# Side-chain changes in a nanobody against an Ideonella PilZ domain protein

The target is a PilZ domain-containing protein from Ideonella.

Target sequence: MFAASFNNRRILKSVATVTIGEQSVEVHALEVDPSGIALIATFNPPVGTEMEVAFALVRAGRPAVALRLRTRVTHAILSRTYNGFRLNCSFIDPDPASLRALQQFMH

Starting nanobody, numbered sequentially rather than by an antibody scheme: QVQLQESGGGLVQAGGSLRLSCAASGRTSSILAMGWFRQAPGKEREFVATILFIGGDTYYTDSVKGRFTISRDNAKNTVYLQMNSLKPDDTAVYYCAAETESVRDLENPDDYDYWGQGTQVTVSS

Here is the predicted structure of the unmutated complex.
């Protein structure tokens, strides 16, 4: 659960690409866990919007992983701290290999 | 669909240099990673180098670190492999690979769906 699991999140602070329909946009990825990803964007999509998110899992001394996963916006709020919109996005039916990569990235 | 075309292979003396190019065409906006693999006779295809299109990070197999450099032309969908200090052990067919979906093991050729036809690199003693 994205909101209930904040203590298990890993900070990304990296670039990600969001795709809605045929349009793609670069955003900043803040945090990730096996259930979802938090983004900073210049746009404010409605809650429930489905977006495809491409992002990398990078740790020093380990091979990177690049994932492209379907998500649904569960929370979107204007953020003064980030001077943009914070989007909490839940992964929709991620494949087992991607879940394993996310779990391994946590530890 | 993505199509890949390698160029730049050839015959070179040990200690020499070559630069390989891989031009991508088709649905290139969805590419997440492009890389190079090589296959010597009687051996399995092995990972050489990959560049992630998100963030621009690069990764190399240990035997080429410090000698090979992978790079991307920001204005074109072309990836390069600069190969310096070449050794006879580098002799192989070099394949460009690309992936538009998740790449969960950058070193595994099965994680890449799109491949070029290969370019021969031969390093003589």
């Amino acid at each position: 659960m994205f909101a209930a699991s904040f203590n298990n999140r890993r900070i990304l602070k990296s670039v990600a690409t969001v795709t809605i329909g045929e349009q793609s946009v670069e955003v900043h990825a803040l945090e990730v866990d096996p259930s979802g990803i938090a983004l900073i964007a210049t746009f404010n999509p409605p809650v429930g919007t489905e977006m495809e998110v491409a992002f990398a899992l990078v740790r020093a001394g380990r091979p990177a992983v690049a994932l492209r996963l379907r998500t649904r916006v569960t929370h979107a709020i204007l953020s003064r701290t980030y001077n943009g919109f914070r989007l909490n996005c839940s992964f929709i039916d991620p494949d087992p290999a991607s879940l394993r990569a996310l779990q391994q990235f946590m530890h | 669909q993505v199509q890949l075309q390698e160029s730049g292979g050839g015959l070179v003396q040990a200690g020499g240099s070559l630069r390989l190019s891989c031009a991508a065409s088709g649905r290139t906006s969805s590419i997440l990673a492009m890389g190079w693999f090589r296959q010597a006779p009687g051996k399995e295809r092995e990972f050489v180098a990959t560049i992630l299109f998100i963030g621009g990070d690069t990764y190399y197999t240990d035997s080429v670190k410090g000698r090979f450099t992978i790079s991307r032309d920001n204005a074109k969908n072309t990836v390069y492999l600069q190969m310096n200090s070449l050794k006879p052990d580098d002799t192989a067919v070099y394949y460009c690979a690309a992936e538009t979906e998740s790449v969960r093991d950058l070193e595994n050729p099965d994680d890449y769906d799109y491949w070029g036809q290969g370019t021969q690199v031969t390093v003589s003693s």

All structures and binding changes described here are computational predictions, not experimental observations.

## 1. I54V

The binder's I54, in CDR2, rests against target A54 and F55. Shortening it to valine is predicted to be neutral, so the starting design remains the parent. Valine keeps both contacts and adds target A56, which suggests that either branched hydrophobic side chain suits this patch.

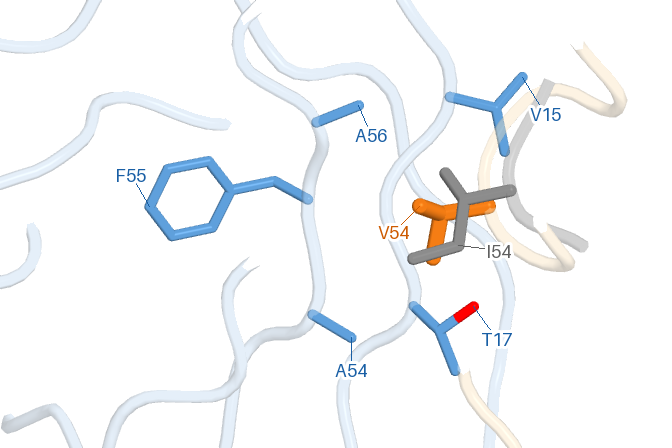
I54V, with the old side chain in gray, the new one in orange and target V15, T17, A54, F55 and A56 in blue. In every panel, a dashed line is a polar contact in that particular model; the discussion ignores those that don't recur across predictions.

## 2. Y59H and V103D

In the parent, Y59 lies against target A64, while V103 in CDR3 forms a backbone-to-backbone hydrogen bond with target A66. The predicted effect is strongly negative. The mutant has no reliable bound pose, so its contacts are unknown. A charge beside paired backbones may be costly to strip of water, but the histidine could also be responsible.

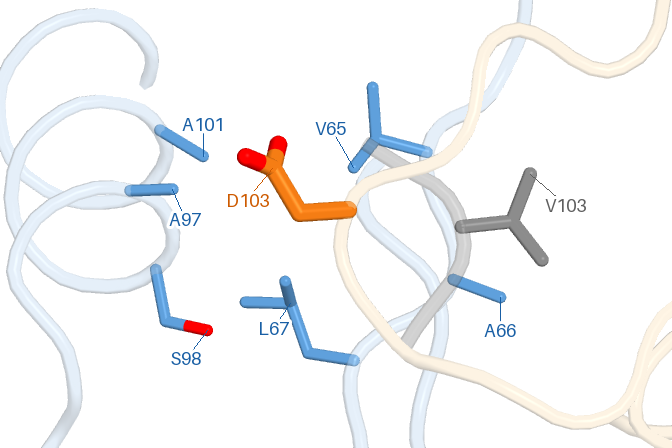
V103D near target V65, A66, L67, A97, S98 and A101.

## 3. L32F, Y59F, R104K and L106F

Binder L32 touches target R68, and Y59 and L106 both touch target A64. Binder R104 forms a salt bridge with the target's D95, leans on A97 and hydrogen-bonds to S98. This mutant underperforms badly in silico. It cannot be placed on the target with confidence, and the loss cannot be assigned to any one change.

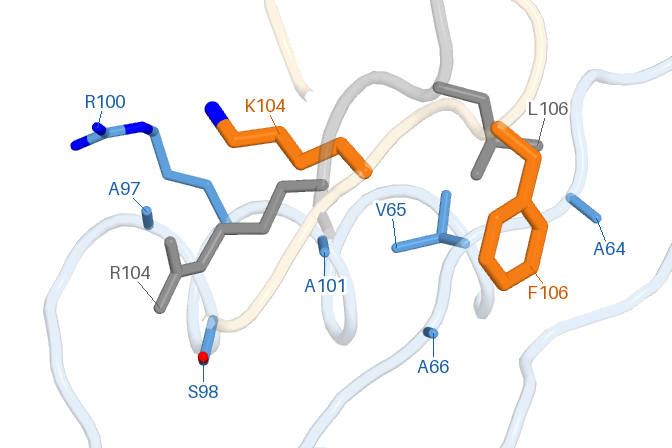
R104K and L106F with target A64, V65, A66, A97, S98, R100 and A101.

## 4. L106W

Here the only change is at binder L106, which sits against target A64. Tryptophan is predicted to be highly deleterious. No dependable pose emerges, though a reasonable inference is that the large indole ring does not fit where CDR3 runs alongside the target.

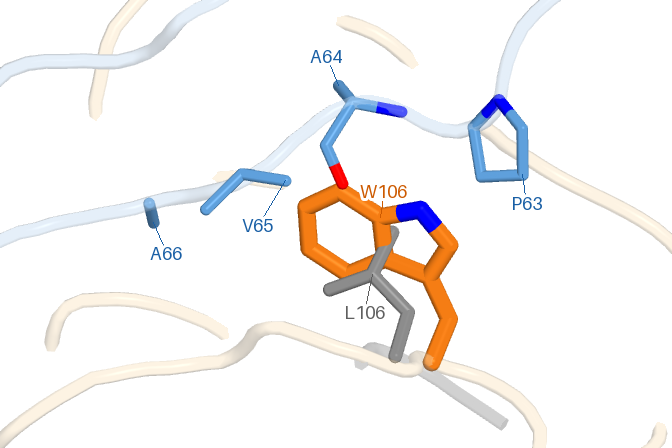
L106W beside target P63, A64, V65 and A66.

## 5. L32P, L52E, R104K and L106F

The parent's L32 contacts target R68, and its L52 grazes target A56, A64 and A66. R104 engages target D95, A97 and S98, while L106 meets target A64. Together the changes are expected to hurt a great deal. The binding geometry is uncertain. Proline could distort CDR1 and glutamate would face a nonpolar surface, but neither is tested alone.

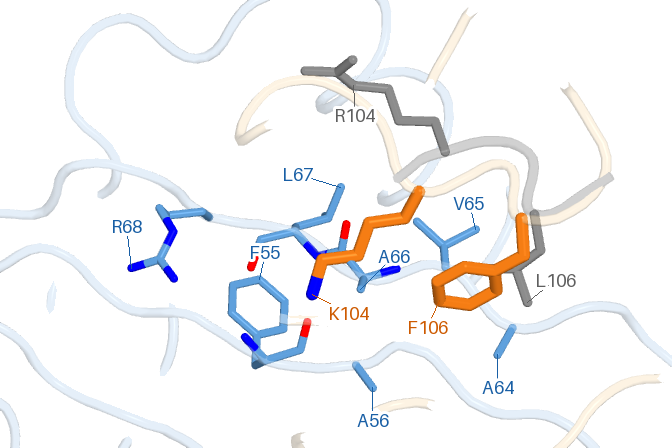
R104K and L106F, with the mutant overlaid on the parent's pose, and target F55, A56 and A64 through R68.

## 6. S30D, Y59R, V103E and R104K

Binder S30 makes a backbone hydrogen bond to target R68, Y59 touches target A64, and V103 pairs with the backbone of target A66. R104 reaches target D95, A97 and S98. The modelled interaction gets much weaker, and the starting design is still the parent. With no trustworthy pose, one can only suspect that the added charges suit this largely nonpolar site poorly.

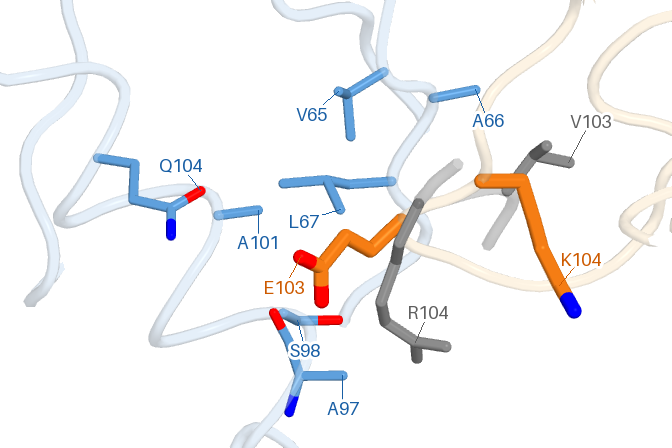
V103E and R104K with target V65, A66, L67, A97, S98, A101 and Q104.

## 7. S30N and R104Y

S30 of the binder holds target R68 by a backbone hydrogen bond. R104 has its salt bridge to target D95, along with contacts to A97 and S98. The mutant outperforms the parent by a wide margin in silico, and both changes are carried forward.

N30 keeps the same backbone bond. Y104 lies against target L67, A97 and S98 and hydrogen-bonds to D95 and S98, while binder I54 picks up target A56. Tyrosine plausibly works because its ring covers nonpolar surface while its hydroxyl still offers a polar partner, although this mutant alone cannot divide the credit between the changes.

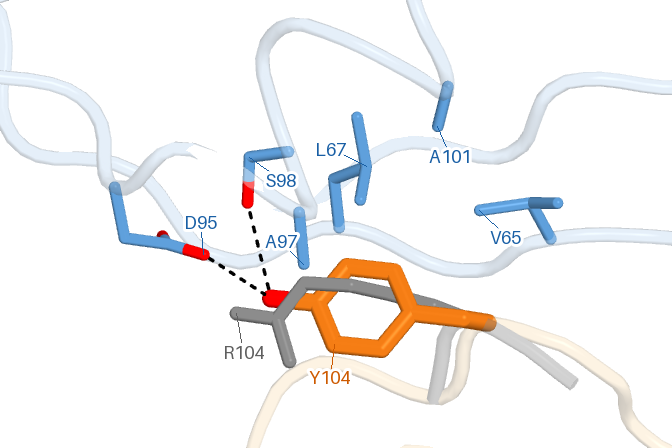
R104Y among target V65, L67, D95, A97, S98 and A101.

## 8. T100A

Binder T100 makes a backbone hydrogen bond to target R68. Alanine has a negative predicted effect and is not kept. The bond survives, so the contacts do not explain the loss. Threonine's side chain may help hold CDR3 in shape.

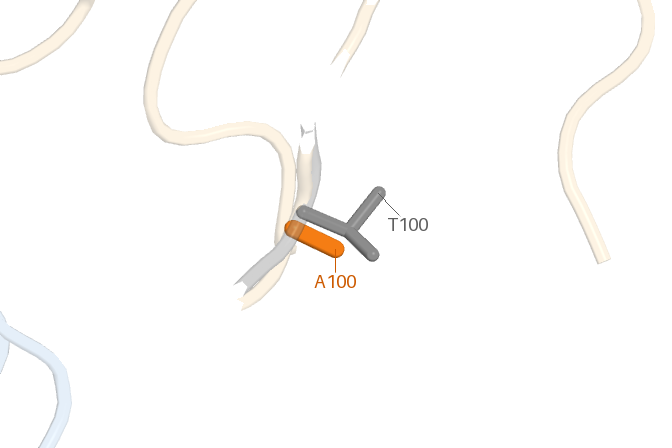
T100A, with no target residue near enough to be drawn.

## 9. N30S and Y104P

The parent's N30 bonds through its backbone to target R68, and Y104 engages target L67, D95, A97 and S98. This pair of changes is predicted to be severely deleterious. S30 retains the backbone bond, but P104 touches only target A97. Losing the aromatic ring and its hydrogen bonds is the likely cause, perhaps compounded by proline's constraint on the loop.

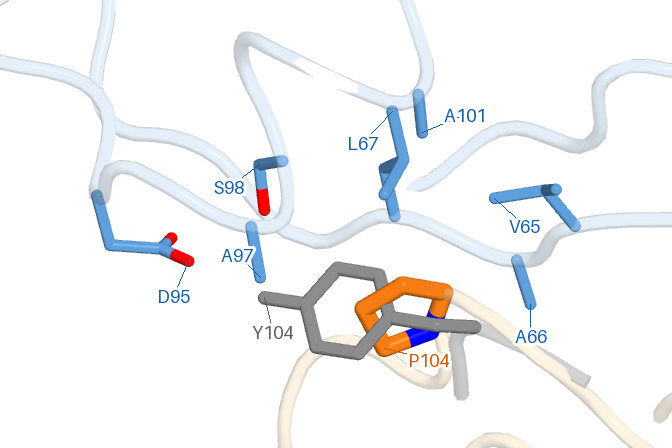
Y104P with target V65, A66, L67, D95, A97, S98 and A101.

## 10. L106V

In the current parent, L106 both touches target A64 and shares a backbone-to-backbone hydrogen bond with it. Valine is expected to help, and this mutant becomes the parent. V106 preserves both interactions, and neighbouring binder E107 now rests on target P63. A compact side chain may let the loop settle closer, which would also fit the poor result with tryptophan.

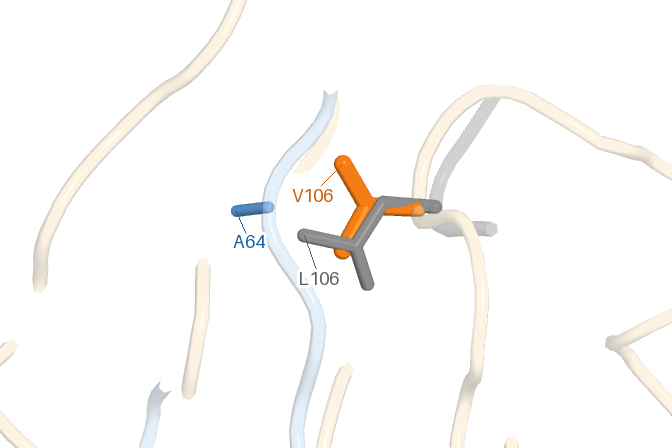
L106V next to target A64.

## 11. I54T and G55L

Binder I54 covers target A54, F55 and A56, while binder G55 only brushes target V15. With these changes the modelled interaction gets weaker. L55 gains contact with target S14 and V15, but T54 keeps only target F55, and E107 leaves target P63. Since similarly sized valine is tolerated at position 54, threonine's polarity is a plausible culprit, though the leucine may contribute.

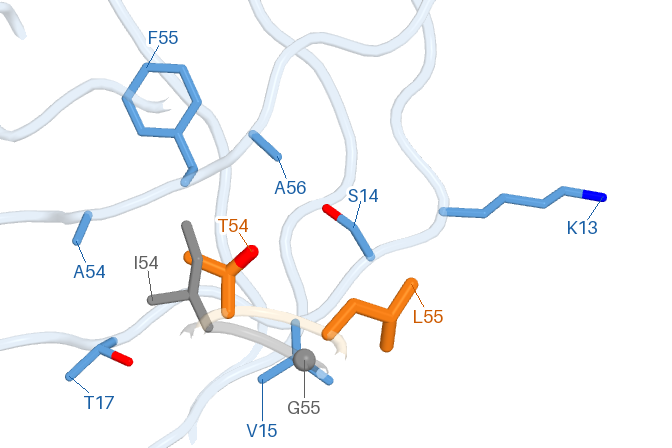
I54T and G55L with target K13, S14, V15, T17, A54, F55 and A56.

## 12. Y104N

Binder Y104 lies across target L67, A97 and S98, with hydrogen bonds to D95 and S98. The asparagine mutant underperforms in silico. N104 retains only target A97, and the contact between E107 and target P63 disappears. This single change shows that the tyrosine matters in the model, probably because a short polar side chain lacks its reach and surface.

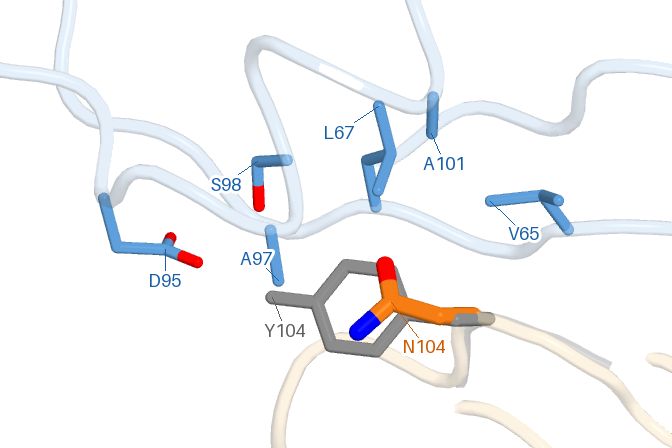
Y104N facing target V65, L67, D95, A97, S98 and A101.

## 13. V103I and Y104N

The binder's V103 pairs with the backbone of target A66, next to Y104 and its contacts with target L67, D95, A97 and S98. The combination is expected to hurt. I103 keeps the backbone bond, whereas N104 merely skims target A64, V65, L67, A97 and A101. The result resembles Y104N alone, so isoleucine apparently cannot make up for the missing ring.

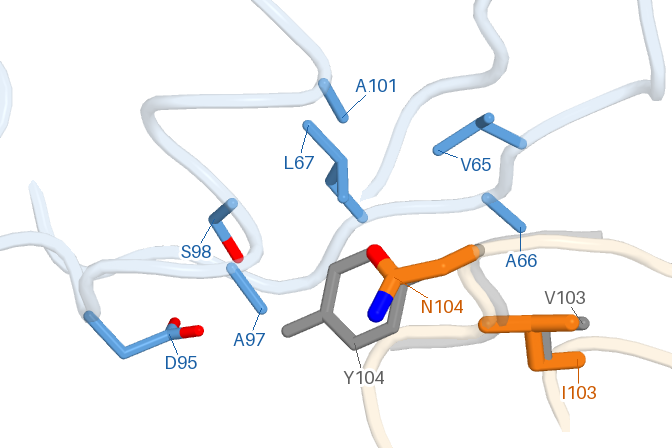
V103I and Y104N with target V65, A66, L67, D95, A97, S98 and A101.

## 14. Y59M and D105Y

In the parent, Y59 touches target A64 and D105 touches target P63. The predicted effect is negative. M59 still meets A64 and binder D57 gains target V58, but Y105 finds no stable contact. Also lost are I54's contact with target A56, V106's backbone bond to target A64 and E107's contact with target P63. Such scattered losses suggest that the loops shift, and either change could be the trigger.

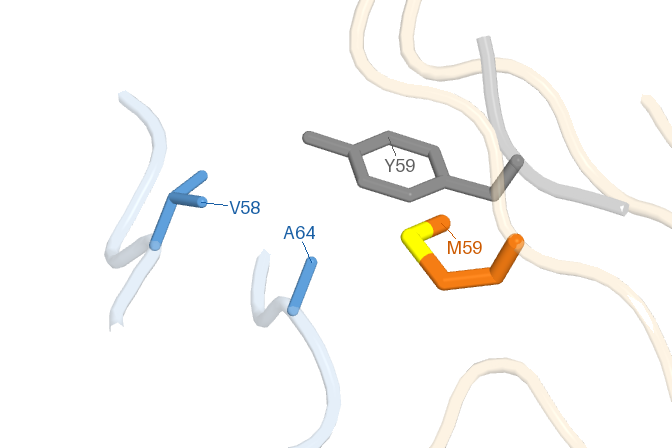
Y59M near target V58 and A64.

## 15. G55F and Y104W

Binder G55 lies just within reach of target V15, and Y104 spans target L67, D95, A97 and S98. The modelled interaction becomes far weaker. The binder's new F55 contacts target S14 and V15, while I54 loses target A56. W104 keeps target A97 and the bond to S98 but gives up L67 and D95. An aromatic ring alone therefore seems insufficient at 104, although the phenylalanine may share the blame.

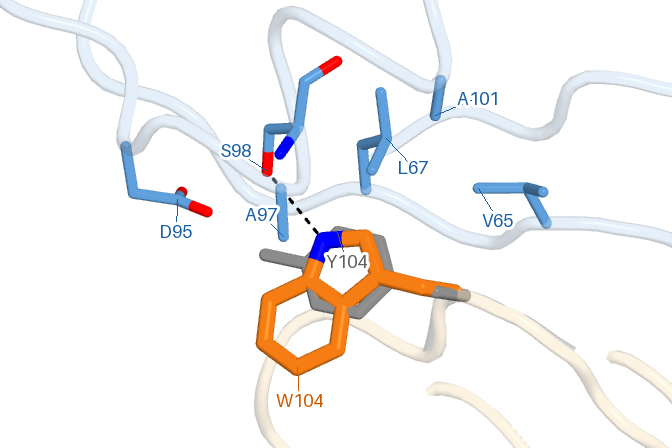
Y104W among target V65, L67, D95, A97, S98 and A101.

## 16. I54V, G55R, Y59Q and E107T

The parent's I54 sits on target A54, F55 and A56, and G55 grazes target V15. Y59 and E107 touch target A64 and P63, respectively. The set is predicted to be neutral, leaving the parent in place.

V54 adds target A16, R55 reaches target S14, A56 and V58, and Q59 hydrogen-bonds to the backbone of target A64. T107 has only a marginal contact with P63. Gains and losses may cancel, and new contacts evidently do not guarantee a better prediction.

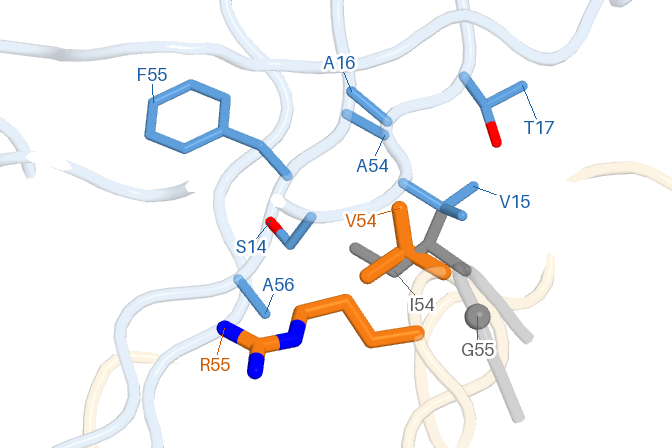
I54V and G55R with target S14, V15, A16, T17, A54, F55 and A56.

## 17. N30S, G55D, G56D and D113S

Binder N30 has its backbone bond to target R68, and G55 brushes target V15. Neither G56 nor D113 contacts the target consistently. These changes are predicted to be beneficial, and all are carried forward.

The changed positions have the same contacts as before, while I54 gains target V15, so direct contacts explain little. Replacing the glycines may stiffen CDR2, or the altered charge may matter, but no change is isolated. The return to S30 suggests that asparagine is not essential to the gain in mutant 7.

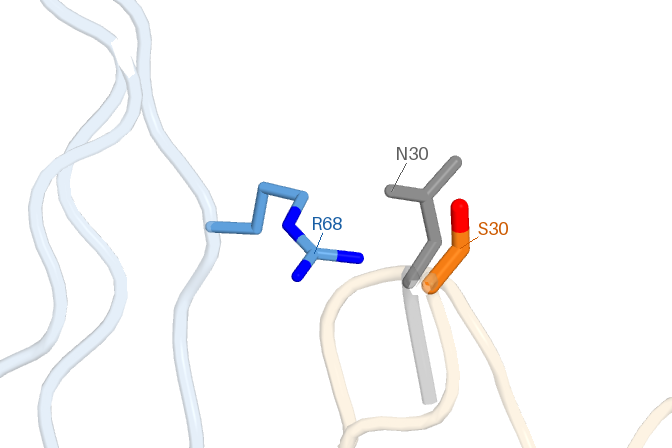
N30S beside target R68.

## The best design and what the target wants

Mutant 17 is the best overall and far outperforms the starting nanobody in silico, with a confidently modelled interface. It differs from the start by G55D, G56D, R104Y, L106V and D113S.

Final sequence: QVQLQESGGGLVQAGGSLRLSCAASGRTSSILAMGWFRQAPGKEREFVATILFIDDDTYYTDSVKGRFTISRDNAKNTVYLQMNSLKPDDTAVYYCAAETESVYDVENPDDYSYWGQGTQVTVSS

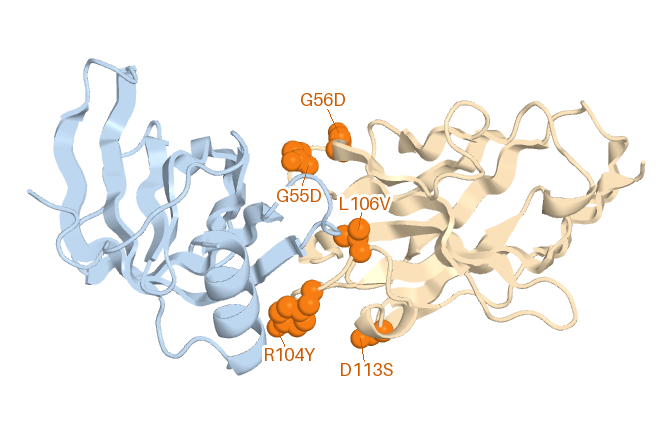
The final complex, with the target in pale blue, the binder in pale orange and side chains that differ from the start as orange spheres.

The predictions favor a CDR3 that runs along target residues 63 to 68. Binder V103 and V106 pair with the backbones of target A66 and A64. S102 touches target L67 and joins S30 and T100 in hydrogen-bonding to target R68, while D105 and E107 rest on target P63.

The clearest side-chain preference is for tyrosine at binder position 104, where it combines packing against target L67 and A97 with hydrogen bonds to D95 and S98. Compact valine is favored at 106, and threonine over alanine at 100. In CDR2, isoleucine or valine at 54 suits the nonpolar patch around target F55, with L52 and Y59 covering target A66 and A64. Aspartates at binder 55 and 56 and serine at 113 are supported only as part of a group.

The predictions argue against tryptophan at 106 and against trading away Y104. Charges at 52 or 103 and a polar residue at 54 also look unfavorable, though that evidence comes only from mutants with several changes.